# Editing a nanobody against the Reticulon 4 receptor

The starting design was a 126-residue nanobody that sat across the strands and neighbouring loops of its target, the Reticulon 4 receptor, mainly through CDR3.

Target sequence: TLPGWRVPAVGRTCPLARGASCPGACVCYSEPKITISCQQQGLTAIPTEIPIQSQRIFLHNNRITLVRATSFTSCRNMTILWIHSNNISLIEPGAFYGLTKLEELDLSDNTNLKSINPVTFRGLVHLHTLHLDRCGLLELSTGLFRGLFSLQYLYLQDNNLQILLVHRRAFHDLGKVMTLYLFNNNLTVLTGDTMAPLVSLQYLRLNGKKKKKKCKKCSEKNV

Starting design: QVQLQESGGGLVMTGGSLRLSCAVSGRTFGTSAAAWFRQAPGKEREFVSGMDWDNGRTYSADSVKDRFTISRDKTKNTVYLQMNSLKPEDTAVYYCAAGPHIRHLYEGHLSAVDYWGQGTQVTVSS

Structure prediction before any mutation:
Amino acid sequence: TLPGWRVPAVGRTCPLARGASCPGACVCYSEPKITISCQQQGLTAIPTEIPIQSQRIFLHNNRITLVRATSFTSCRNMTILWIHSNNISLIEPGAFYGLTKLEELDLSDNTNLKSINPVTFRGLVHLHTLHLDRCGLLELSTGLFRGLFSLQYLYLQDNNLQILLVHRRAFHDLGKVMTLYLFNNNLTVLTGDTMAPLVSLQYLRLNGKKKKKKCKKCSEKNV
Amino acid sequence: QVQLQESGGGLVMTGGSLRLSCAVSGRTFGTSAAAWFRQAPGKEREFVSGMDWDNGRTYSADSVKDRFTISRDKTKNTVYLQMNSLKPEDTAVYYCAAGPHIRHLYEGHLSAVDYWGQGTQVTVSS
Repeated sequence: TLPGWRVPAVGRTCPLARGASCPGACVCYSEPKITISCQQQGLTAIPTEIPIQSQRIFLHNNRITLVRATSFTSCRNMTILWIHSNNISLIEPGAFYGLTKLEELDLSDNTNLKSINPVTFRGLVHLHTLHLDRCGLLELSTGLFRGLFSLQYLYLQDNNLQILLVHRRAFHDLGKVMTLYLFNNNLTVLTGDTMAPLVSLQYLRLNGKKKKKKCKKCSEKNV
Repeated sequence: QVQLQESGGGLVMTGGSLRLSCAVSGRTFGTSAAAWFRQAPGKEREFVSGMDWDNGRTYSADSVKDRFTISRDKTKNTVYLQMNSLKPEDTAVYYCAAGPHIRHLYEGHLSAVDYWGQGTQVTVSS
């Protein structure tokens, strides 16, 4: 583990001293986890100087438009990335490559994203939570979720998905998914072939424009 | 540095009320959410009610949303859980929790919690 900036000196309200390797628009702290907090800073781009020991990176509620393939290449210890509520329209292929410890990825509320390259999530073998709600998604391509063997929670509600563009193998490797939200899309039915890999599914919301609360113990295969 | 100390637990009859308190001490920098979780014997710890510290919005599990209310007193740095119409199935150890964002707390993801209190027992008898 590389040495990093630590909790600030006694008598300060900020727990970490700024200026070591912490991006200038962010506040960085090491307890309880090494965290790079950049939320609500008006950022238009992901900072280039993110410390390599970062465990959590908060970039939500900014104006970021692009996730470059190089944005997180040094962040091998990252377990949580929140970049929701931005203006992302492109995630370059390979942007999350090598993030094998990533457990939670929140890309929600990037309403102009619209599509995601099928290899974008490849290799995220410990990812258990993926938020893609409110992303304007039109399709779920073959392979998009390939290799996400640990995924338990998949949030796809409030997109523009259409039945013909949810490919029959879209959920192929998702044997541990327990919660799948697909409501508020342009879906009316999914085939049994498409749903067959979801052997652990306990909570399914496929159809519904109402603000219905989820049923914690319900199981639904189709609407 | 951040410490959470619960109080207010105890024994109460079915239909009764109880107010739990969570005193927050130390710095809360980087913490934008507070919540209550509970753990009944033999069960997983589960989300009960939570609050976004910045905008004051509250969230409650469906099983308690009409009976439990979370609130705060900023001057005392204290978060409260008012529990009304208590049922035997509410019997549990109640934990105060704090973390960086309320959404992941009310989704019940324990990994989103940065700080836990020690817990306070609530027992509802018939």

All structures and binding effects here are computed estimates, plausible but unmeasured. Numbering is sequential along each chain and follows no antibody scheme.

Binder Pro100 and His101 rested on target Trp82, and binder His104 hydrogen-bonded to target Trp82 and Glu104. Salt bridges joined binder Arg103 to target Asp106 and Asp133, and binder Asp114 to target Arg56. Binder Glu107, His109 and Tyr115 extended the CDR3 footprint, while Phe29 in CDR1 lay against target Tyr29.

## 1. F29M/P100N/H109G

For binding to the target, F29M/P100N/H109G was predicted to be strongly detrimental. Binder Phe29 had contacted target Tyr29, Pro100 the target's Phe58 and Trp82, and His109 its Thr129 and Tyr153. The variant could not be placed reliably. Removing three rings from aromatic neighbours probably cost too much packing, and the starting design remained the running best.

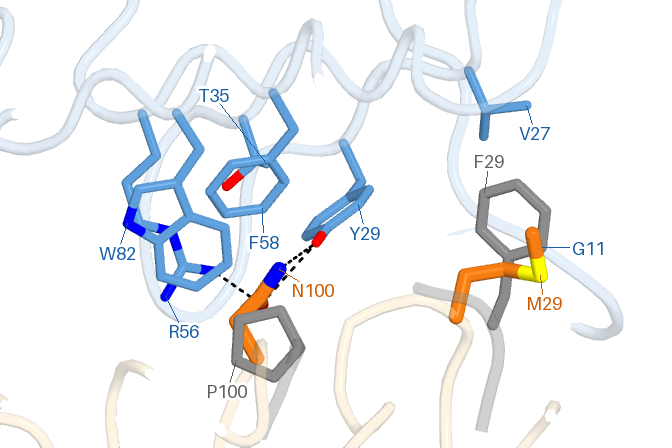
P100N and F29M near target Tyr29, Phe58 and Trp82, with old side chains gray, new ones orange and target residues blue. These views use one predicted model apiece and draw its polar contacts as dashes; the text counts only contacts that most of the models share.

## 2. F29I/P100Q

With F29I/P100Q, the binder was predicted to bind less tightly, and its position became uncertain. A flexible, polar glutamine may suit target Phe58 and Trp82 less well than a compact proline, though losing the CDR1 ring beside target Tyr29 could also have contributed.

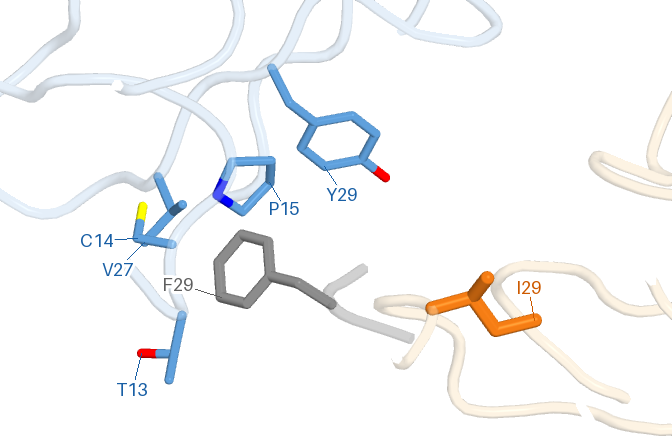
F29I near target Val27 and Tyr29, with the variant laid onto the earlier design's pose.

## 3. D52R/I102L

Computationally, the binder carrying D52R/I102L bound very unfavorably compared with the running best. Neither Asp52 in CDR2 nor Ile102 in CDR3 had steadily touched the target, and no dependable pose emerged. The contacts did not explain the loss.

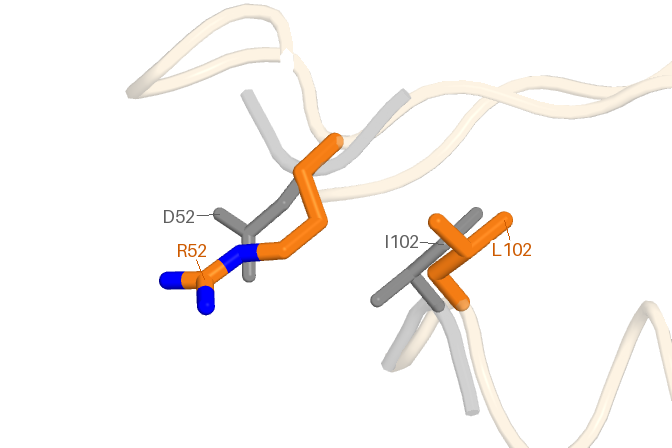
D52R and I102L, with no target residue close enough to be drawn.

## 4. S32N/H101G/I102L

The prediction for S32N/H101G/I102L was improved binding, and this variant became the running best. Binder His101 had leaned on target His60 and Trp82, whereas glycine only grazed Trp82. Binder positions 32 and 102 made no steady contact before or after. The pose shifted, and binder Arg103 lost its salt bridge to target Asp106. Glycine may have let CDR3 settle more comfortably, but its effect was not isolated.

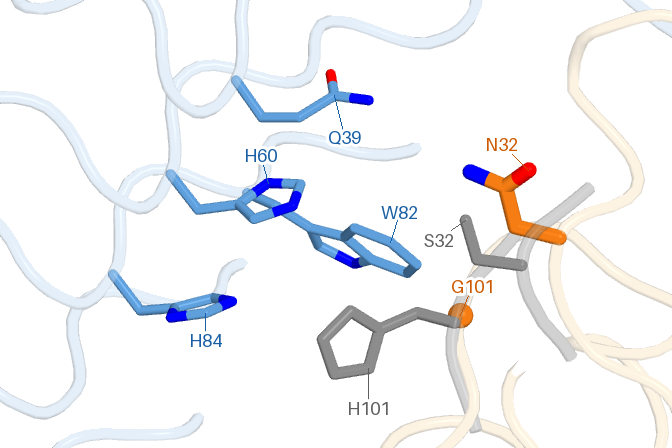
H101G and S32N near target Gln39, His60 and Trp82.

## 5. T28V/G101W

T28V/G101W left the nanobody a much weaker predicted binder, with no reliable placement. Thr28 in CDR1 had made no lasting contact, while binder Gly101 had brushed target Trp82. A bulky tryptophan there may have crowded the middle of the interface.

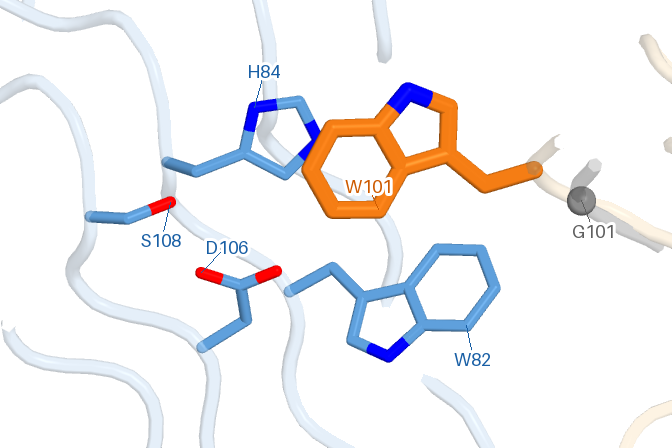
G101W near target Trp82, His84 and Asp106.

## 6. F29H/G30A/H104D

For modelled binding, F29H/G30A/H104D was highly detrimental. Binder Phe29 had nestled against target Val7, Val27 and Tyr29, with binder Gly30 just reaching that tyrosine. Binder His104 had hydrogen-bonded to target Trp82, Glu104 and Asp106. The new pose was uncertain, but an aspartate facing two acidic residues would probably be repelled, and the more polar His29 may have weakened CDR1 packing.

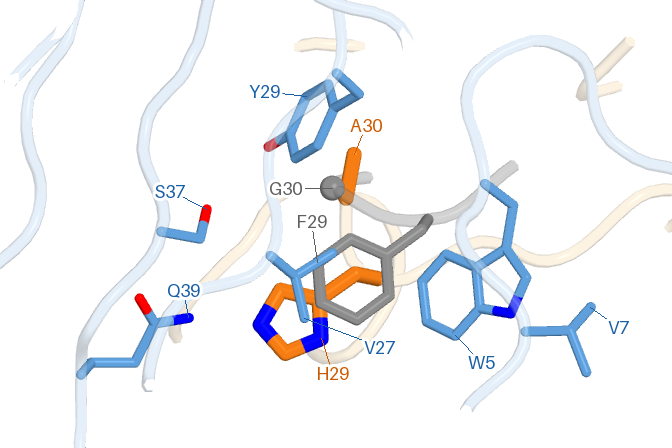
F29H and G30A near target Val7, Val27 and Tyr29.

## 7. N32I/G101R/G108R

With N32I/G101R/G108R, the binder appeared to bind less tightly in the prediction. Binder Ile32 skimmed target Val7, Pro8 and Gln39, Arg101 lay on that glutamine, and Arg108 formed a new hydrogen bond to target His131. The shifted pose also gained contacts with target Trp5. However, binder Phe29, Pro100 and Arg103 lost interactions with target Val27, Trp82 and His131, respectively. The new contacts apparently did not repay those displaced.

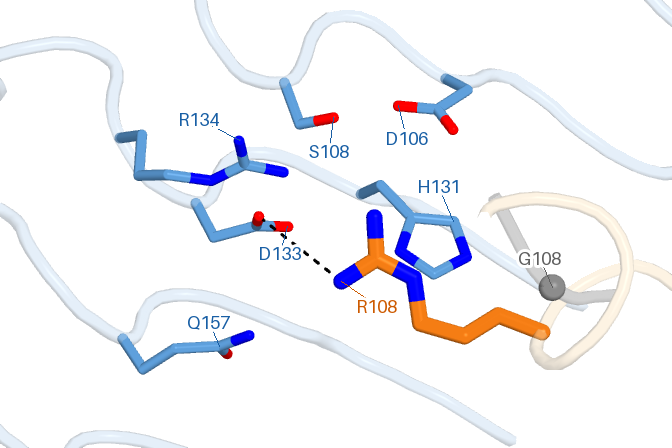
G108R near target His131, Asp133 and Arg134, with the old binder laid onto the new pose.

## 8. R103T/G108F

Computationally, the binder carrying R103T/G108F bound far less favorably than the running best. Binder Arg103 had paired with target Asp133 and hydrogen-bonded to target Ser108 and His131, despite the like charge of target Arg134 nearby. The shorter, neutral threonine met target Trp82 and His84 instead, and binder Phe108 found no steady partner. Binder Pro100 and His104 both came off target Trp82, suggesting that the arginine had helped hold CDR3 in register.

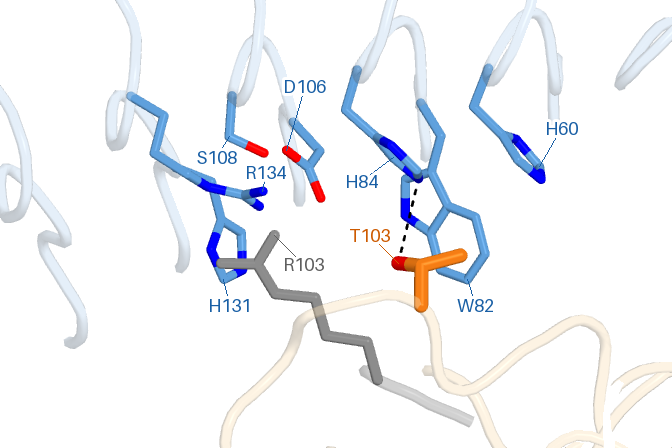
R103T near target Trp82, His84, His131 and Arg134.

## 9. T31I/N32S/G101H

The prediction for T31I/N32S/G101H was impaired binding. Neither CDR1 position touched the target steadily. Restoring binder His101 recovered its packing on target His60 and Trp82, and the salt bridge from binder Arg103 to target Asp106 returned. In exchange, binder Pro100 left target Trp82, and binder His104 lost its hydrogen bonds to target Trp82 and Asp106. This suggested that a side chain at binder position 101 could make contacts at its neighbours' expense.

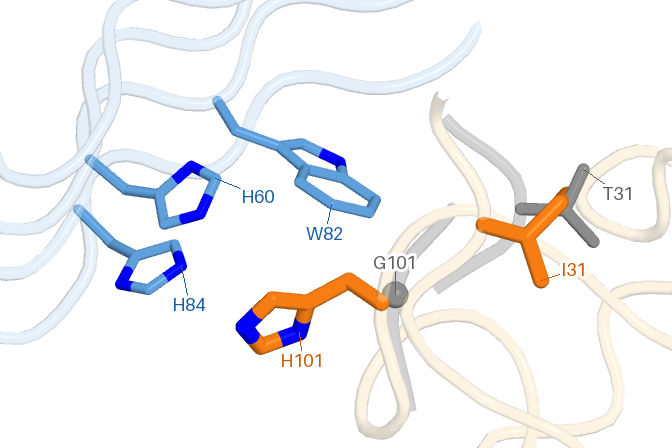
G101H and T31I, shown with target His60, Trp82 and His84.

## 10. E107K/D114N

E107K/D114N left the nanobody a far weaker binder in the prediction, without a trustworthy pose. Binder Glu107 had hydrogen-bonded to target His131 and lain against target Tyr155, while binder Asp114 had touched target Pro32 and formed a salt bridge with target Arg56. Reversing one charge and neutralising the other probably loosened CDR3, although the two effects could not be separated.

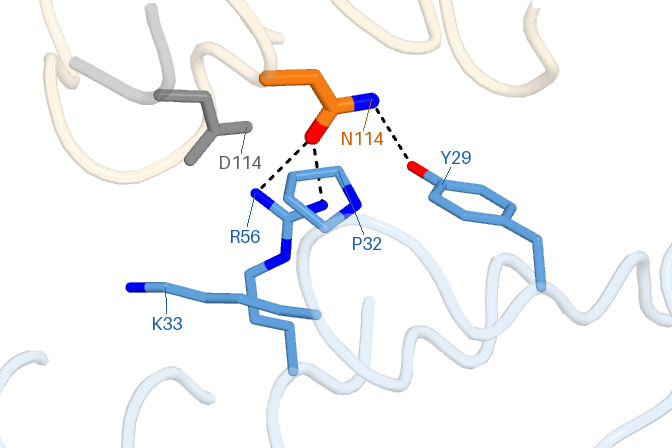
D114N near target Tyr29, Pro32 and Arg56.

## 11. F29L/A34M/Y115N

For binding to the target, F29L/A34M/Y115N was predicted to be beneficial, and all three edits joined the running best. Binder Leu29 only brushed target Val27 and Gln39, Asn115 gave up the tyrosine's contact with target Pro32, and Met34 in CDR1 had no steady target partner.

The gains appeared elsewhere as the pose moved. Binder Ala112 settled on target Trp82 and hydrogen-bonded through its backbone to target Arg56, and binder His109 bonded to target Tyr155. These gains may have outweighed the hydrogen bonds lost from binder Arg103 to target His131 and from binder His104 to target Trp82. Smaller side chains at the edge perhaps allowed this reseating.

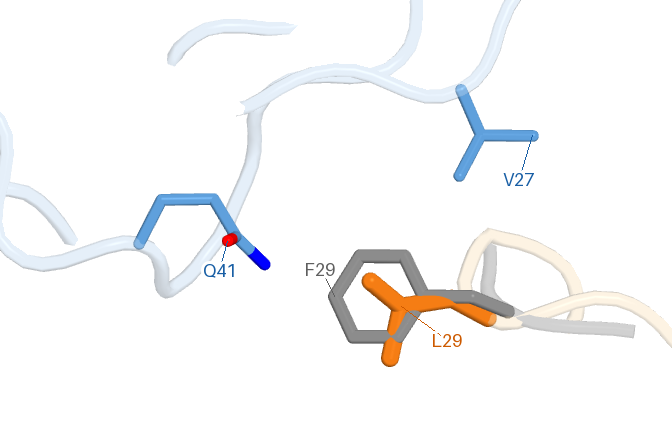
F29L near target Val27 and Gln41, with the old binder laid onto the new pose.

## 12. R27S/D54S

With R27S/D54S, the binder was expected to bind more tightly, and both edits were carried forward. Position 27 in CDR1 still had no steady contact, and position 54 in CDR2 still only grazed target Gln40. Elsewhere, binder Asn32 gained a hydrogen bond to target Gln39, the backbone of binder Pro100 gained one to target His60, and binder His104 packed against target Asp106. Small, neutral serines may have eased the fit, but any such effect was indirect.

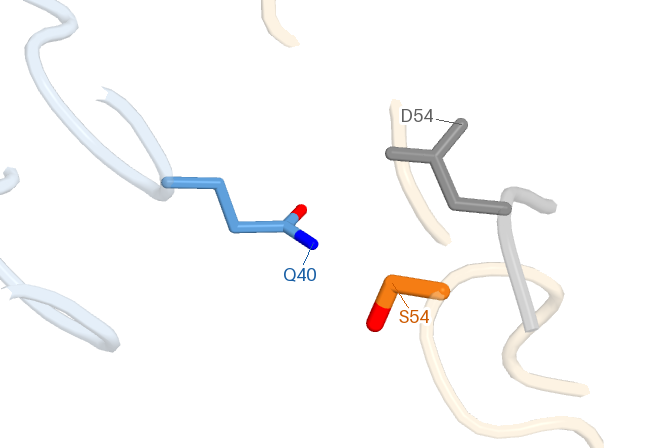
D54S beside target Gln40.

## 13. L29F/G101R/E107Q

Computationally, the binder carrying L29F/G101R/E107Q bound much less favorably than the running best. Binder Phe29 added packing on target Arg6 and Tyr29, and binder Arg101 lay on target Trp82. Binder Gln107 stayed against target Tyr155 but lost target His131. In the altered pose, binder Arg103 regained bonds to target Asp106 and His131, while hydrogen bonds to target Gln39 and His60 disappeared. The bulkier side chains may have pushed the loops away from these polar partners.

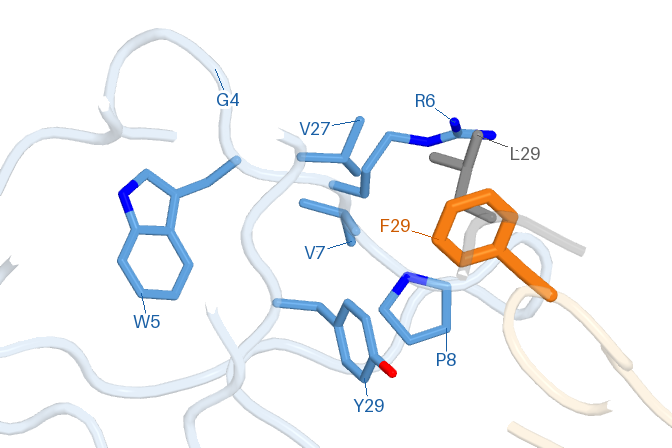
L29F near target Arg6, Val27 and Tyr29.

## 14. T28A/A112R

The prediction for T28A/A112R was severely impaired binding, with no convincing placement. Binder Thr28 had lacked a steady contact, but binder Ala112 had fitted against target Phe58 and Trp82 with its backbone bonded to target Arg56. Arginine was probably too large for that spot and would have brought like charges together.

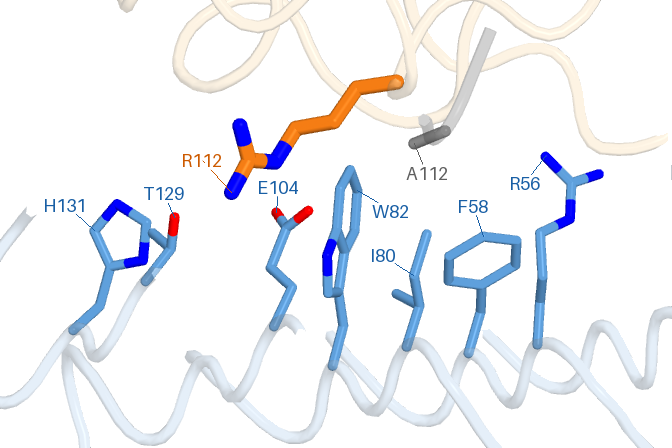
A112R near target Arg56, Phe58 and Trp82, with the variant laid onto the earlier design's pose.

## The overall best design

Variant 12 was the overall best, carrying R27S/F29L/S32N/A34M/D54S/H101G/I102L/Y115N. It was predicted to bind far better than the starting design, with a confidently modelled interface.

Final sequence: QVQLQESGGGLVMTGGSLRLSCAVSGSTLGTNAMAWFRQAPGKEREFVSGMDWSNGRTYSADSVKDRFTISRDKTKNTVYLQMNSLKPEDTAVYYCAAGPGLRHLYEGHLSAVDNWGQGTQVTVSS

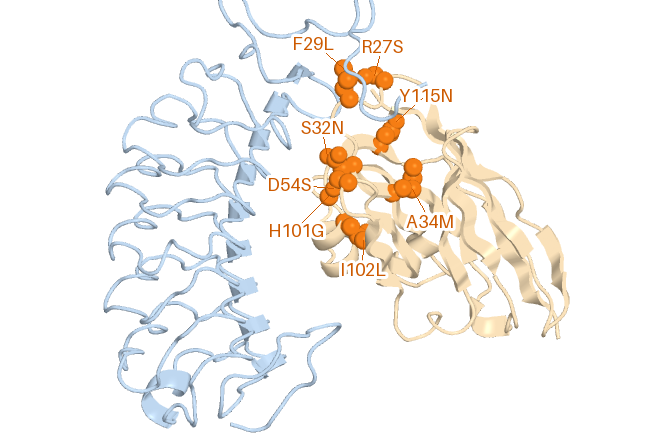
The whole final complex, with the target pale blue, the binder pale orange and side chains that differ from the start as orange spheres.

## What this target wants from a binder

The predictions favored an interface carried by CDR3, although every variant combined edits, so preferences at single positions are inferences. Compact binder residues, Pro100 and Ala112, suited the aromatic patch of target Phe58 and Trp82. Around it, the favored design matched charges and hydrogen bonds: binder Arg103 with target Asp133, binder His104 with target Glu104 and Asp106, binder Glu107 with target His131, and binder Asp114 with target Arg56. Binder His109 supplied a polar ring for target Tyr153 and Tyr155.

Supporting binder positions did well with modest side chains: glycine at 101, leucine at 29 against target Val27, asparagine at 32 facing target Gln39, asparagine at 115, and serines at 27 and 54.

The predictions disfavored variants with bulk at binder position 101, 108 or 112, an amide replacing Pro100, an acid at 104, or loss of the original charge at 103, 107 or 114. Extra contacts from larger side chains repeatedly failed to help when the shifted binder gave up established ones.